Mutations of an antibody Fv against a Romboutsia OmpA-like domain

The target was an OmpA-like domain-containing protein from Romboutsia, possibly just one domain of it.

Target sequence: MGKIINQSIASDSYIRIEGHTDSVPMKGYFYKSNWDLSVMRASNVAQILINQAGIKGDKVSATGYGEFRPKADNSTDKGKSLNRRVDILIMNSKFNEVENNKK

Starting Fv, heavy chain (HC) and light chain (LC): VH: EVQLVESGGGLVQPGGSLRLSCAASGFTFSSGWMHWVRQAPGKGLEWVASIDLDDGDTYYADSVKGRFTISADTSKNTAYLQMNSLRAEDTAVYYCARNTYGTGMYWGQGTLVTVSS VL: DIQMTQSPSSLSASVGDRVTITCRASQRTRYDDEFAWYQQKPGKAPKLLIYSVSILQSGVPSRFSGSRSGTDFTLTISSLQPEDFATYYCQQFQSGGGSTFGQGTKVEIK

Co-folded model of the target and the binder:
């Protein structure tokens, strides 16, 4: 996975890692909320990509959305399972303009 | 630095009671979790009880539910474990542990509780 | 409640060996990421190595790593050092408070 992503990245492209949860409230020891959980899922994937696939850290960002960006119905077990996910996006010249330019 | 010091362990007869204390220093005792984890001699770790300092919610292992009570006094930076109706199988070193969200977990050195006739 | 089955119960290894320890949870939960690994030396309190499946605690050497595949959680020591001979425990937290430790794996000098 990471080697394929690394080969696909143009010099002006960035990877955005987006973490998500289902709608069940989170109460745990290392995470207080679904917000926290979603951010940490994205961070875990980012660290794996950097450490295992050699993707450069300045090309990666990690974002959590908590439960608020579902792609499936949270009222069913199958839908909740699909929402417990991490999405990996390849972003190009528009992302670089936002990150690097002030207008 | 974070430090946790347990006290209150000792020898007690079956059916007796003890109160363990866990004095904390080096951090604000207002959020995160406090835990009690025990280890019987020569055995593994067993979770006993936890308190969420943010809302006061408490949680117990089935083996101690109804007999043990975890509490905290934020003004004294101290967590407690009240142990009632003690049994021989409660004999263990009792550790307190603490974590906050996004940080590590810190452990005390433990206090020995021996339940024996 | 979740049951954790940790394997092996003990192993013998030499300095420099790659060591792998596994914990299997009895079921998947929405809290699979609330998972930690601990090291314990005789007469001492446990020390957190890894939390959230794969995140190293501050001060823990990079030779330690953690991962998950389904209900199987793995701790790996890539090149065993003299200070790594200890007992290792996994811990799975769950919804509604509470957690379960694995039975432990003793890593001994071969």
């Amino acid at each position: 996975m990471g080697k394929i992503i690394n080969q696909s990245i143009a010099s002006d492209s960035y990877i955005r890692i987006e973490g998500h949860t289902d709608s069940v409230p989170m109460k745990g020891y290392f995470y207080k909320s679904n917000w926290d959980l979603s951010v940490m899922r994205a961070s875990n994937v980012a660290q794996i990509l950097i450490n295992q696939a050699g993707i450069k850290g300045d090309k990666v960002s990690a974002t959590g959305y908590g439960e608020f960006r579902p792609k499936a119905d949270n009222s069913t077990d199958k839908g909740k399972s699909l929402n417990r996910r991490v999405d990996i996006l390849i972003m190009n010249s528009k992302f670089n303009e936002v990150e690097n330019n002030k207008k | 630095e974070v430090q946790l010091v347990e006290s209150g362990g000792g020898l007690v007869q079956p059916g007796g009671s003890l109160r363990l204390s866990c004095a904390a220093s080096g951090f604000t005792f207002s959020s995160g979790w406090m835990h009690w984890v025990r280890q019987a001699p020569g055995k593994g770790l067993e979770w006993v009880a936890s308190i969420d300092l943010d809302d006061g919610d408490t949680y117990y292992a089935d083996s101690v539910k109804g007999r043990f009570t975890i509490s905290a006094d934020t003004s004294k930076n101290t967590a407690y474990l009240q142990m009632n109706s003690l049994r021989a199988e409660d004999t263990a070193v009792y550790y307190c542990a603490r974590n906050t969200y996004g940080t590590g977990m810190y452990w005390g050195q433990g206090t020995l509780v021996t339940v024996s006739s | 409640d979740i049951q954790m089955t940790q394997s092996p119960s003990s192993l013998s290894a030499s300095v420099g060996d790659r060591v792998t320890i596994t914990c299997r949870a009895s079921q998947r939960t929405r809290y699979d990421d609330e998972f930690a690994w601990y090291q314990q030396k005789p007469g001492k309190a446990p020390k957190l190595l890894i939390y959230s499946v794969s995140i190293l605690q501050s001060g823990v050497p990079s030779r330690f790593s953690g991962s998950r595949s389904g209900t199987d959680f793995t701790l790996t020591i890539s090149s065993l050092q003299p200070e790594d001979f200890a007992t290792y425990y996994c811990q799975q937290f769950q919804s509604g408070g509470g957690s379960t430790f694995g039975q432990g794996t003793k890593v001994e000098i071969k």

The site comprised target loop residues D22, V24 through K32, and R84, beside helical residues L37, M40, R41 and N44. Numbering ran sequentially along each chain, without an antibody scheme. Nothing was measured in the lab: structures were predicted, and each outcome was called from the computed interface. Each trial was compared with the parent sequence, meaning the best design up to that point.

In trial 1, the HC Y59F, LC S52A form was predicted to perform on a par with the parent sequence. Each mutation removed a hydroxyl, from residues that had rested against target K27 and Y31, respectively. The variant could not be placed reliably, leaving its contacts unknown.

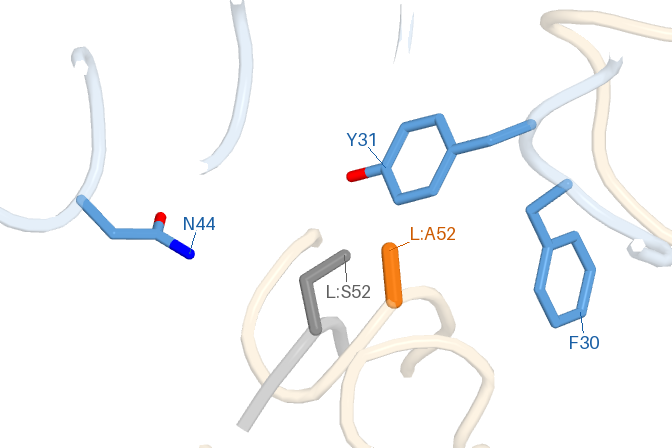
LC S52A near target F30, Y31 and N44, with the old side chain gray, the new one orange and target residues blue. In every panel, a dashed line is a polar contact in that particular model; the discussion ignores those that don't recur across predictions.

In trial 2, HC T100W was computed to be binding-neutral. This CDR-H3 threonine had only grazed target Y29, and the model was too uncertain to show where the bulkier indole went.

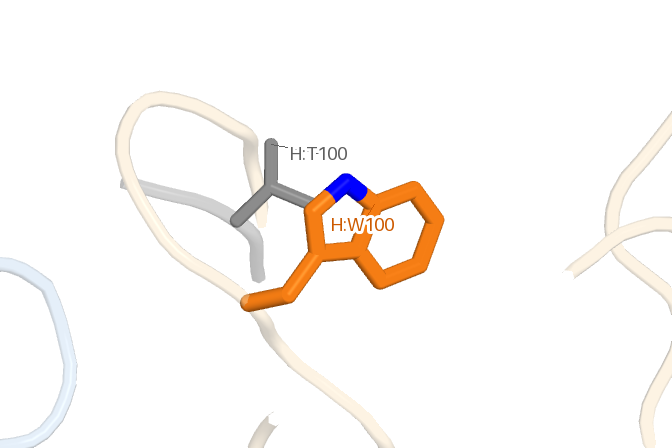
HC T100W, with no target residue close enough to be drawn.

In trial 3, LC R30E with LC Y31N left the predicted hold neither firmer nor looser. In CDR-L1, the arginine had formed a salt bridge with target D22 and touched V24, but sat near the like-charged target R84. The tyrosine had lain against target M26. No dependable structure emerged to explain the tie.

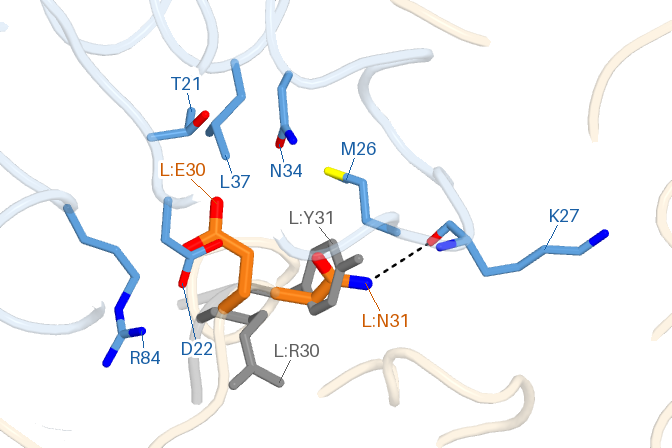
LC R30E and LC Y31N near target D22, M26, K27 and R84.

In trial 4, the HC D52T, LC Y51L variant was predicted to bind about as well. Threonine gave up a CDR-H2 salt bridge to target K27, while HC Y59 gained a hydrogen bond to that lysine, perhaps compensating. The framework leucine still met target F30, as the tyrosine had.

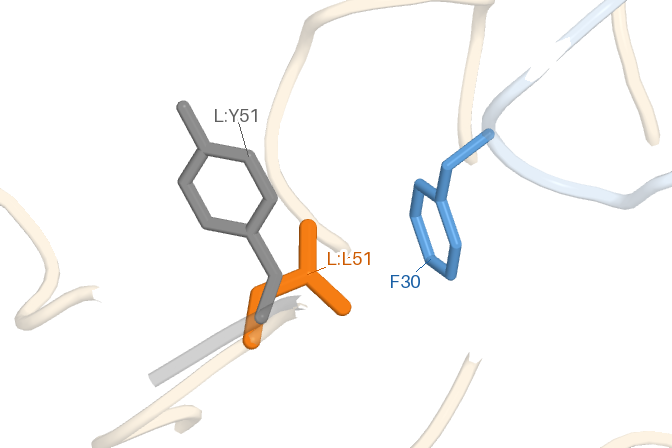
LC Y51L beside target F30.

In trial 5, the HC Y101S, LC G98K form matched the parent sequence in predicted performance. The CDR-H3 tyrosine had lain across target Y29, Y31 and K32, and the CDR-L3 glycine's backbone had hydrogen-bonded to target Y29. The new arrangement was too uncertain to interpret.

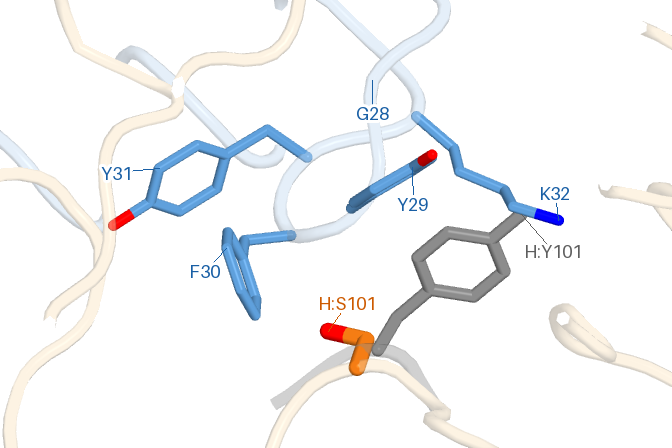
HC Y101S near target Y29, Y31 and K32.

In trial 6, LC F93V helped predicted binding and was carried forward. The CDR-L3 phenylalanine had contacted target Y29 and F30, whereas valine reached only Y29. However, HC Y101 now met target F30, and LC S99 met target Y29. The smaller hydrophobic side chain may have let these two target rings settle between the chains.

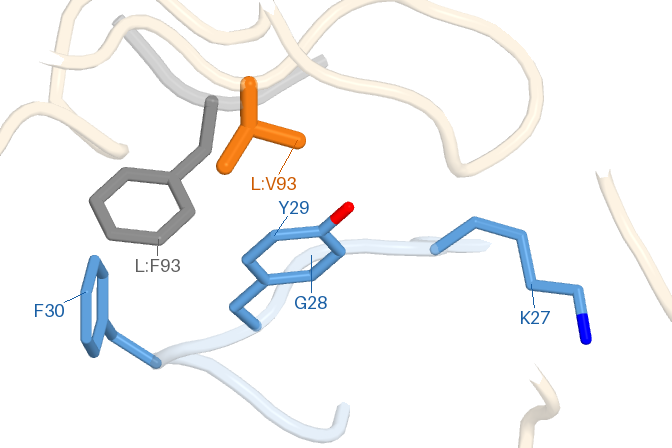
LC F93V near target Y29 and F30.

In trial 7, LC R30S with LC G98T made the modelled hold far firmer, and both entered the parent sequence. Serine replaced the salt bridge to target D22 with a hydrogen bond, stayed against target V24 and removed a positive charge near target R84. LC Y31 gained a hydrogen bond to the target P25 backbone, and HC W47 one to target Y29. Threonine, like glycine before it, only brushed target Y29. The contacts pointed toward the serine, but neither mutation was tested alone.

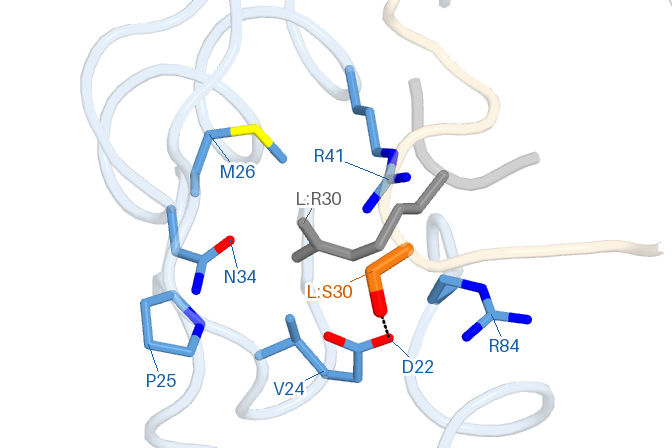
LC R30S near target D22, V24, P25 and R84.

In trial 8, the LC S30E variant was predicted to bind far worse. Glutamate still touched target V24 but lost the hydrogen bond to target D22, which a carboxylate cannot donate. Glutamate may have passed unpenalized in trial 3 because the arginine it replaced there was itself a poor fit.

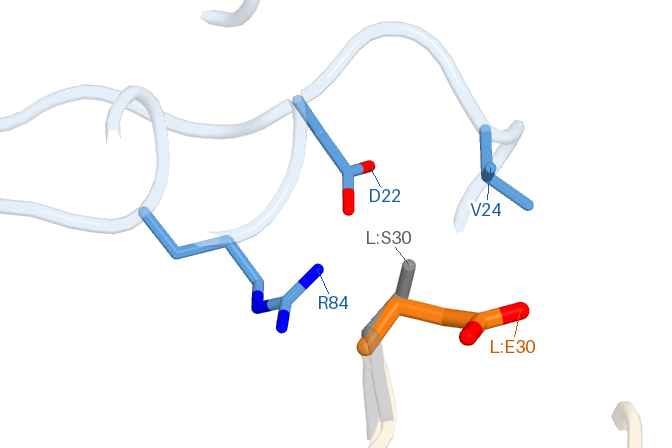
LC S30E near target D22, V24 and R84.

In trial 9, the HC Y101N, LC S99R form was computed to perform far worse than the parent sequence. The tyrosine had spanned target Y29 through K32, while asparagine reached only K32. Arginine lost the serine's hydrogen bond to target Y29, which also lost its bonds to HC W47 and HC S50, though it gained one to LC Q91. Either reduced aromatic packing or crowding around target Y29 could have been responsible.

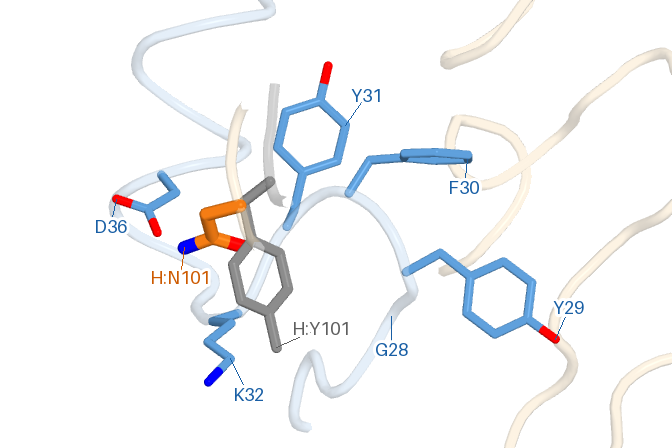
HC Y101N near target Y29, F30, Y31 and K32.

In trial 10, HC F29S was neutral for predicted binding. Neither the ring nor the small polar replacement made lasting contact with the target from this CDR-H1 position, and the mutation was not kept.

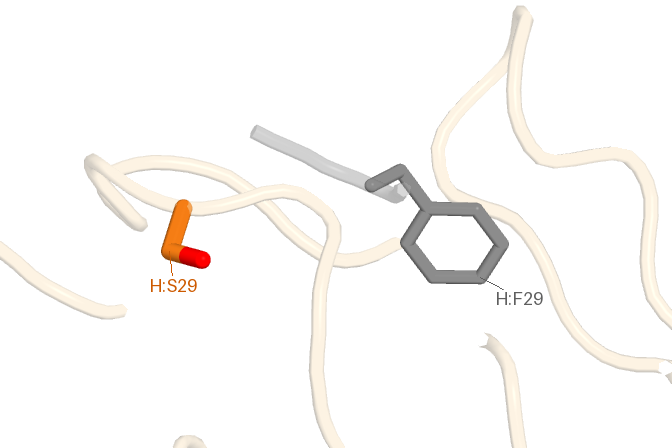
HC F29S, with the old binder laid onto the new pose and no target residue close enough to be drawn.

In trial 11, HC G102L with LC S30Y left the expected hold far looser. The CDR-H3 leucine preserved a backbone hydrogen bond with target F30 and added packing against target Y31. Tyrosine lay against target D22, M26 and R84 and bonded to target N34, but the serine's bond to D22 disappeared, and HC Y101 left target F30. The added bulk apparently did not repay those losses.

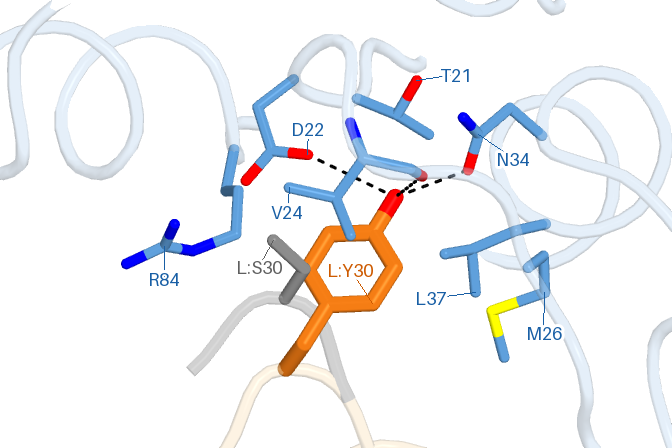
LC S30Y near target D22, M26, N34 and R84.

In trial 12, the LC S30E, LC V93P variant was modelled as binding far worse. Glutamate put its negative charge near target D22, and proline largely lost the valine's contact with target Y29. LC S30E had already been very costly alone, so the proline's share was unclear.

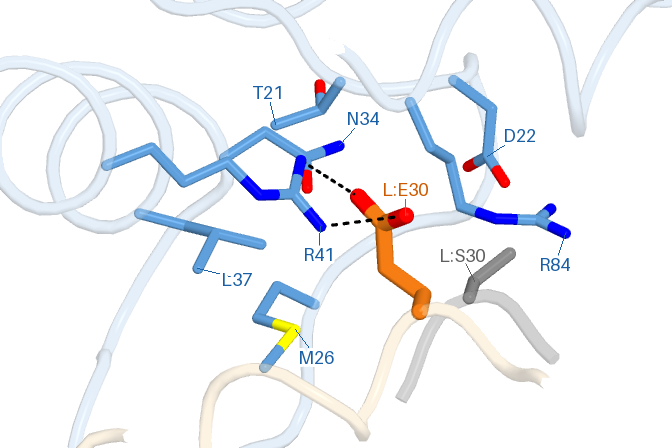
LC S30E near target D22, M26, R41 and R84.

In trial 13, the LC E34Q form fell far below the parent sequence in predicted performance. This CDR-L1 glutamate had hydrogen-bonded to the backbone of target Y29, F30 and Y31. Glutamine still packed against the loop but lost the bond to target Y31, and the backbone bond between LC G97 and target K27 also went. A carboxylate, accepting through both oxygens, probably suited this run of backbone NH groups better than an amide.

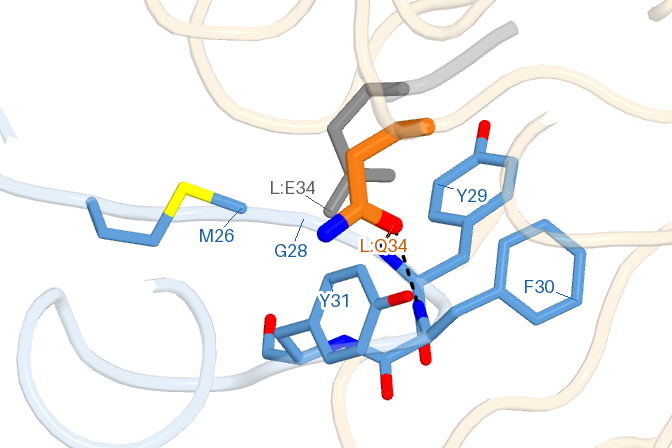
LC E34Q near target M26, Y29, F30 and Y31.

In trial 14, LC Y31N greatly hindered predicted binding. Tyrosine had hydrogen-bonded to the target P25 backbone and lain along target M26 and K27. Asparagine kept only the M26 contact, probably lacking the ring's reach and surface. In trial 3 the tyrosine had only that contact to lose, which might explain the earlier tolerance.

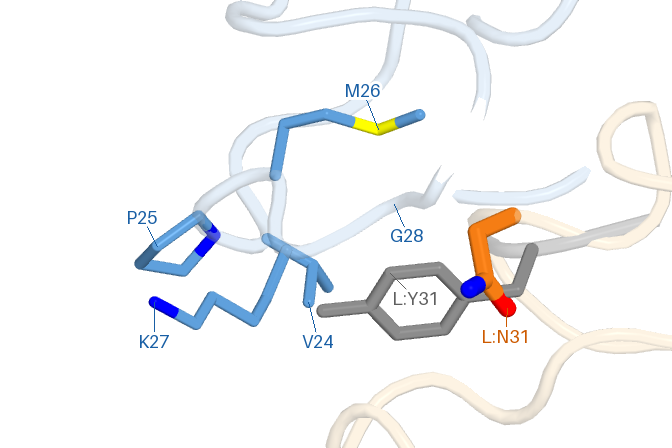
LC Y31N near target P25, M26 and K27.

In trial 15, the HC D54E variant's computed hold was neither firmer nor looser than that of the parent sequence. Both acids formed a salt bridge from CDR-H2 to target K32, whose flexible side chain presumably accommodated the extra methylene.

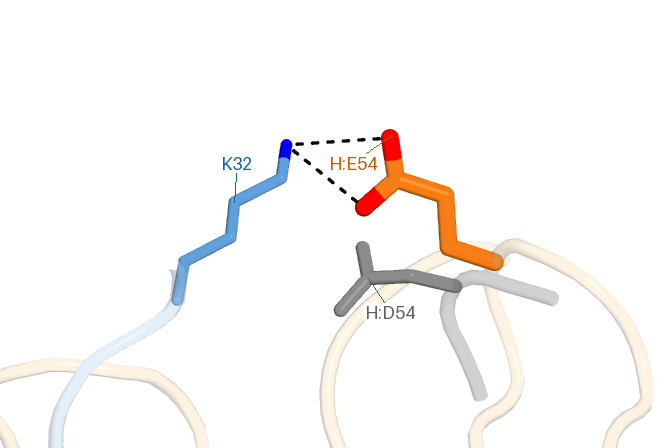
HC D54E beside target K32.

In trial 16, the LC S30N, LC Y31E variant was expected to bind far worse. Asparagine found hydrogen bonds to target N34 and the backbone of target D22 and V24. Glutamate, however, lost the bond to target P25 and scarcely reached target M26 and K27. Losing the ring was a plausible cause, given trial 14, although the two effects were not separated.

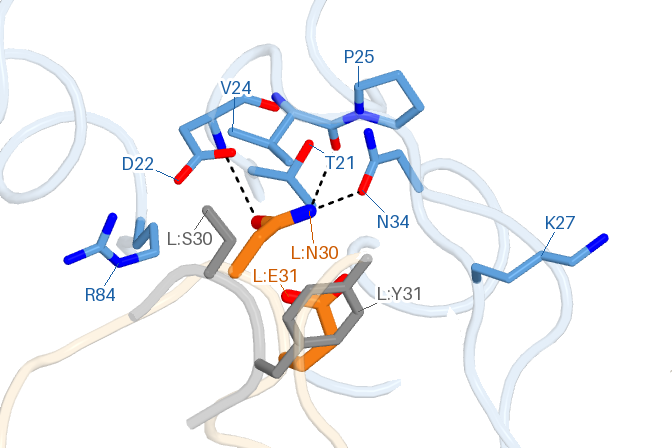
LC S30N and LC Y31E near target D22, V24, P25, K27 and N34.

In trial 17, the HC F29S, HC D52H form was predicted to outperform the parent sequence, and both mutations were kept. The serine again made no steady contact. Histidine stayed against target K27 without the aspartate's salt bridge, and HC Y59 switched from packing against that lysine to hydrogen-bonding with it. Since HC F29S alone had been neutral, histidine was the likelier contributor. With HC D55 and HC D57 already supplying charge, a ring may have served better than another acid, while keeping the packing that threonine lost in trial 4.

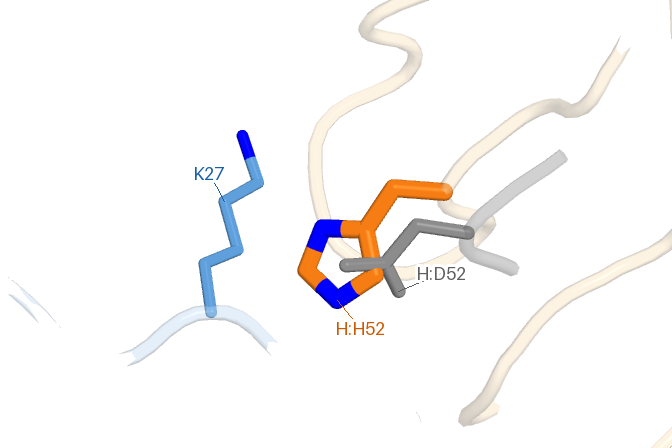
HC D52H beside target K27.

In trial 18, HC D55I with LC T29D hindered modelled binding. Isoleucine lost the salt bridge to target K27, which also parted from HC W33, HC H52 and HC D57. LC position 29 only skimmed target R84 before and after. Disruption around the lysine seemed the likelier cause, though neither mutation was isolated.

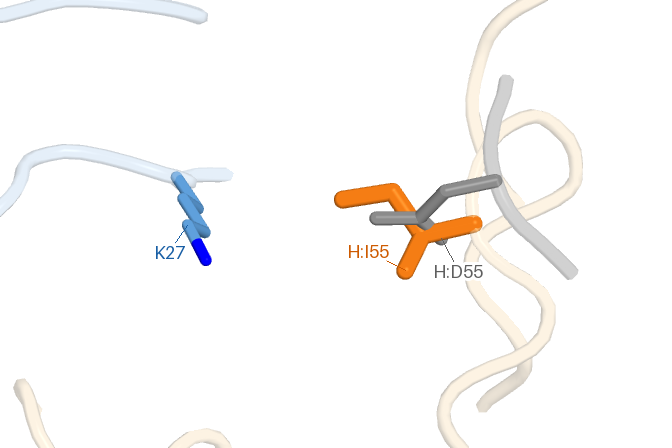
HC D55I beside target K27.

The best design overall carried HC F29S and D52H with LC R30S, F93V and G98T. It was predicted to bind far better than the start, with moderate confidence in its interface.

Final Fv: VH: EVQLVESGGGLVQPGGSLRLSCAASGFTSSSGWMHWVRQAPGKGLEWVASIHLDDGDTYYADSVKGRFTISADTSKNTAYLQMNSLRAEDTAVYYCARNTYGTGMYWGQGTLVTVSS VL: DIQMTQSPSSLSASVGDRVTITCRASQRTSYDDEFAWYQQKPGKAPKLLIYSVSILQSGVPSRFSGSRSGTDFTLTISSLQPEDFATYYCQQVQSGGTSTFGQGTKVEIK

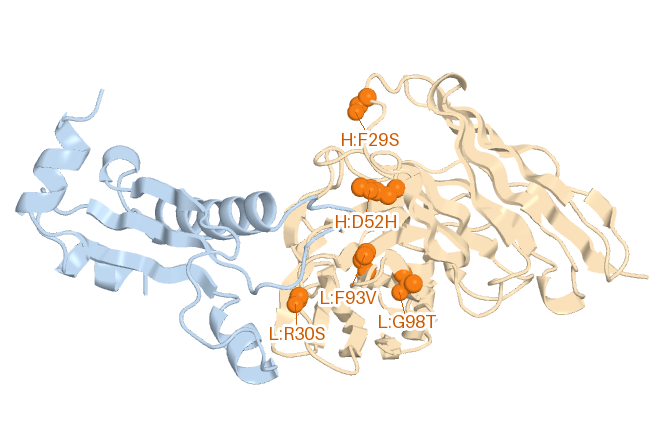
The whole final complex, with the target pale blue, the binder pale orange and side chains that differ from the start as orange spheres.

The predictions favored a binder that gripped both the backbone and the side chains of the target's D22 to K32 stretch. In CDR-L1, that meant a small hydrogen-bond donor at LC 30 for target D22, tyrosine at LC 31 along target P25 to K27, and glutamate at LC 34 for the backbone of target Y29 to Y31. The target's aromatic residues were best accommodated by a compact valine at LC 93, with serine at LC 99 and tyrosine at HC 101, although the last two were changed only alongside other mutations. Target K27 was best held by histidine at HC 52 beside acids at HC 55 and HC 57. Once this interface had formed, the predictions disfavored variants that put an acid or a bulky ring at LC 30, removed the ring at LC 31, neutralized LC 34 or replaced the HC 55 acid with a hydrophobic side chain.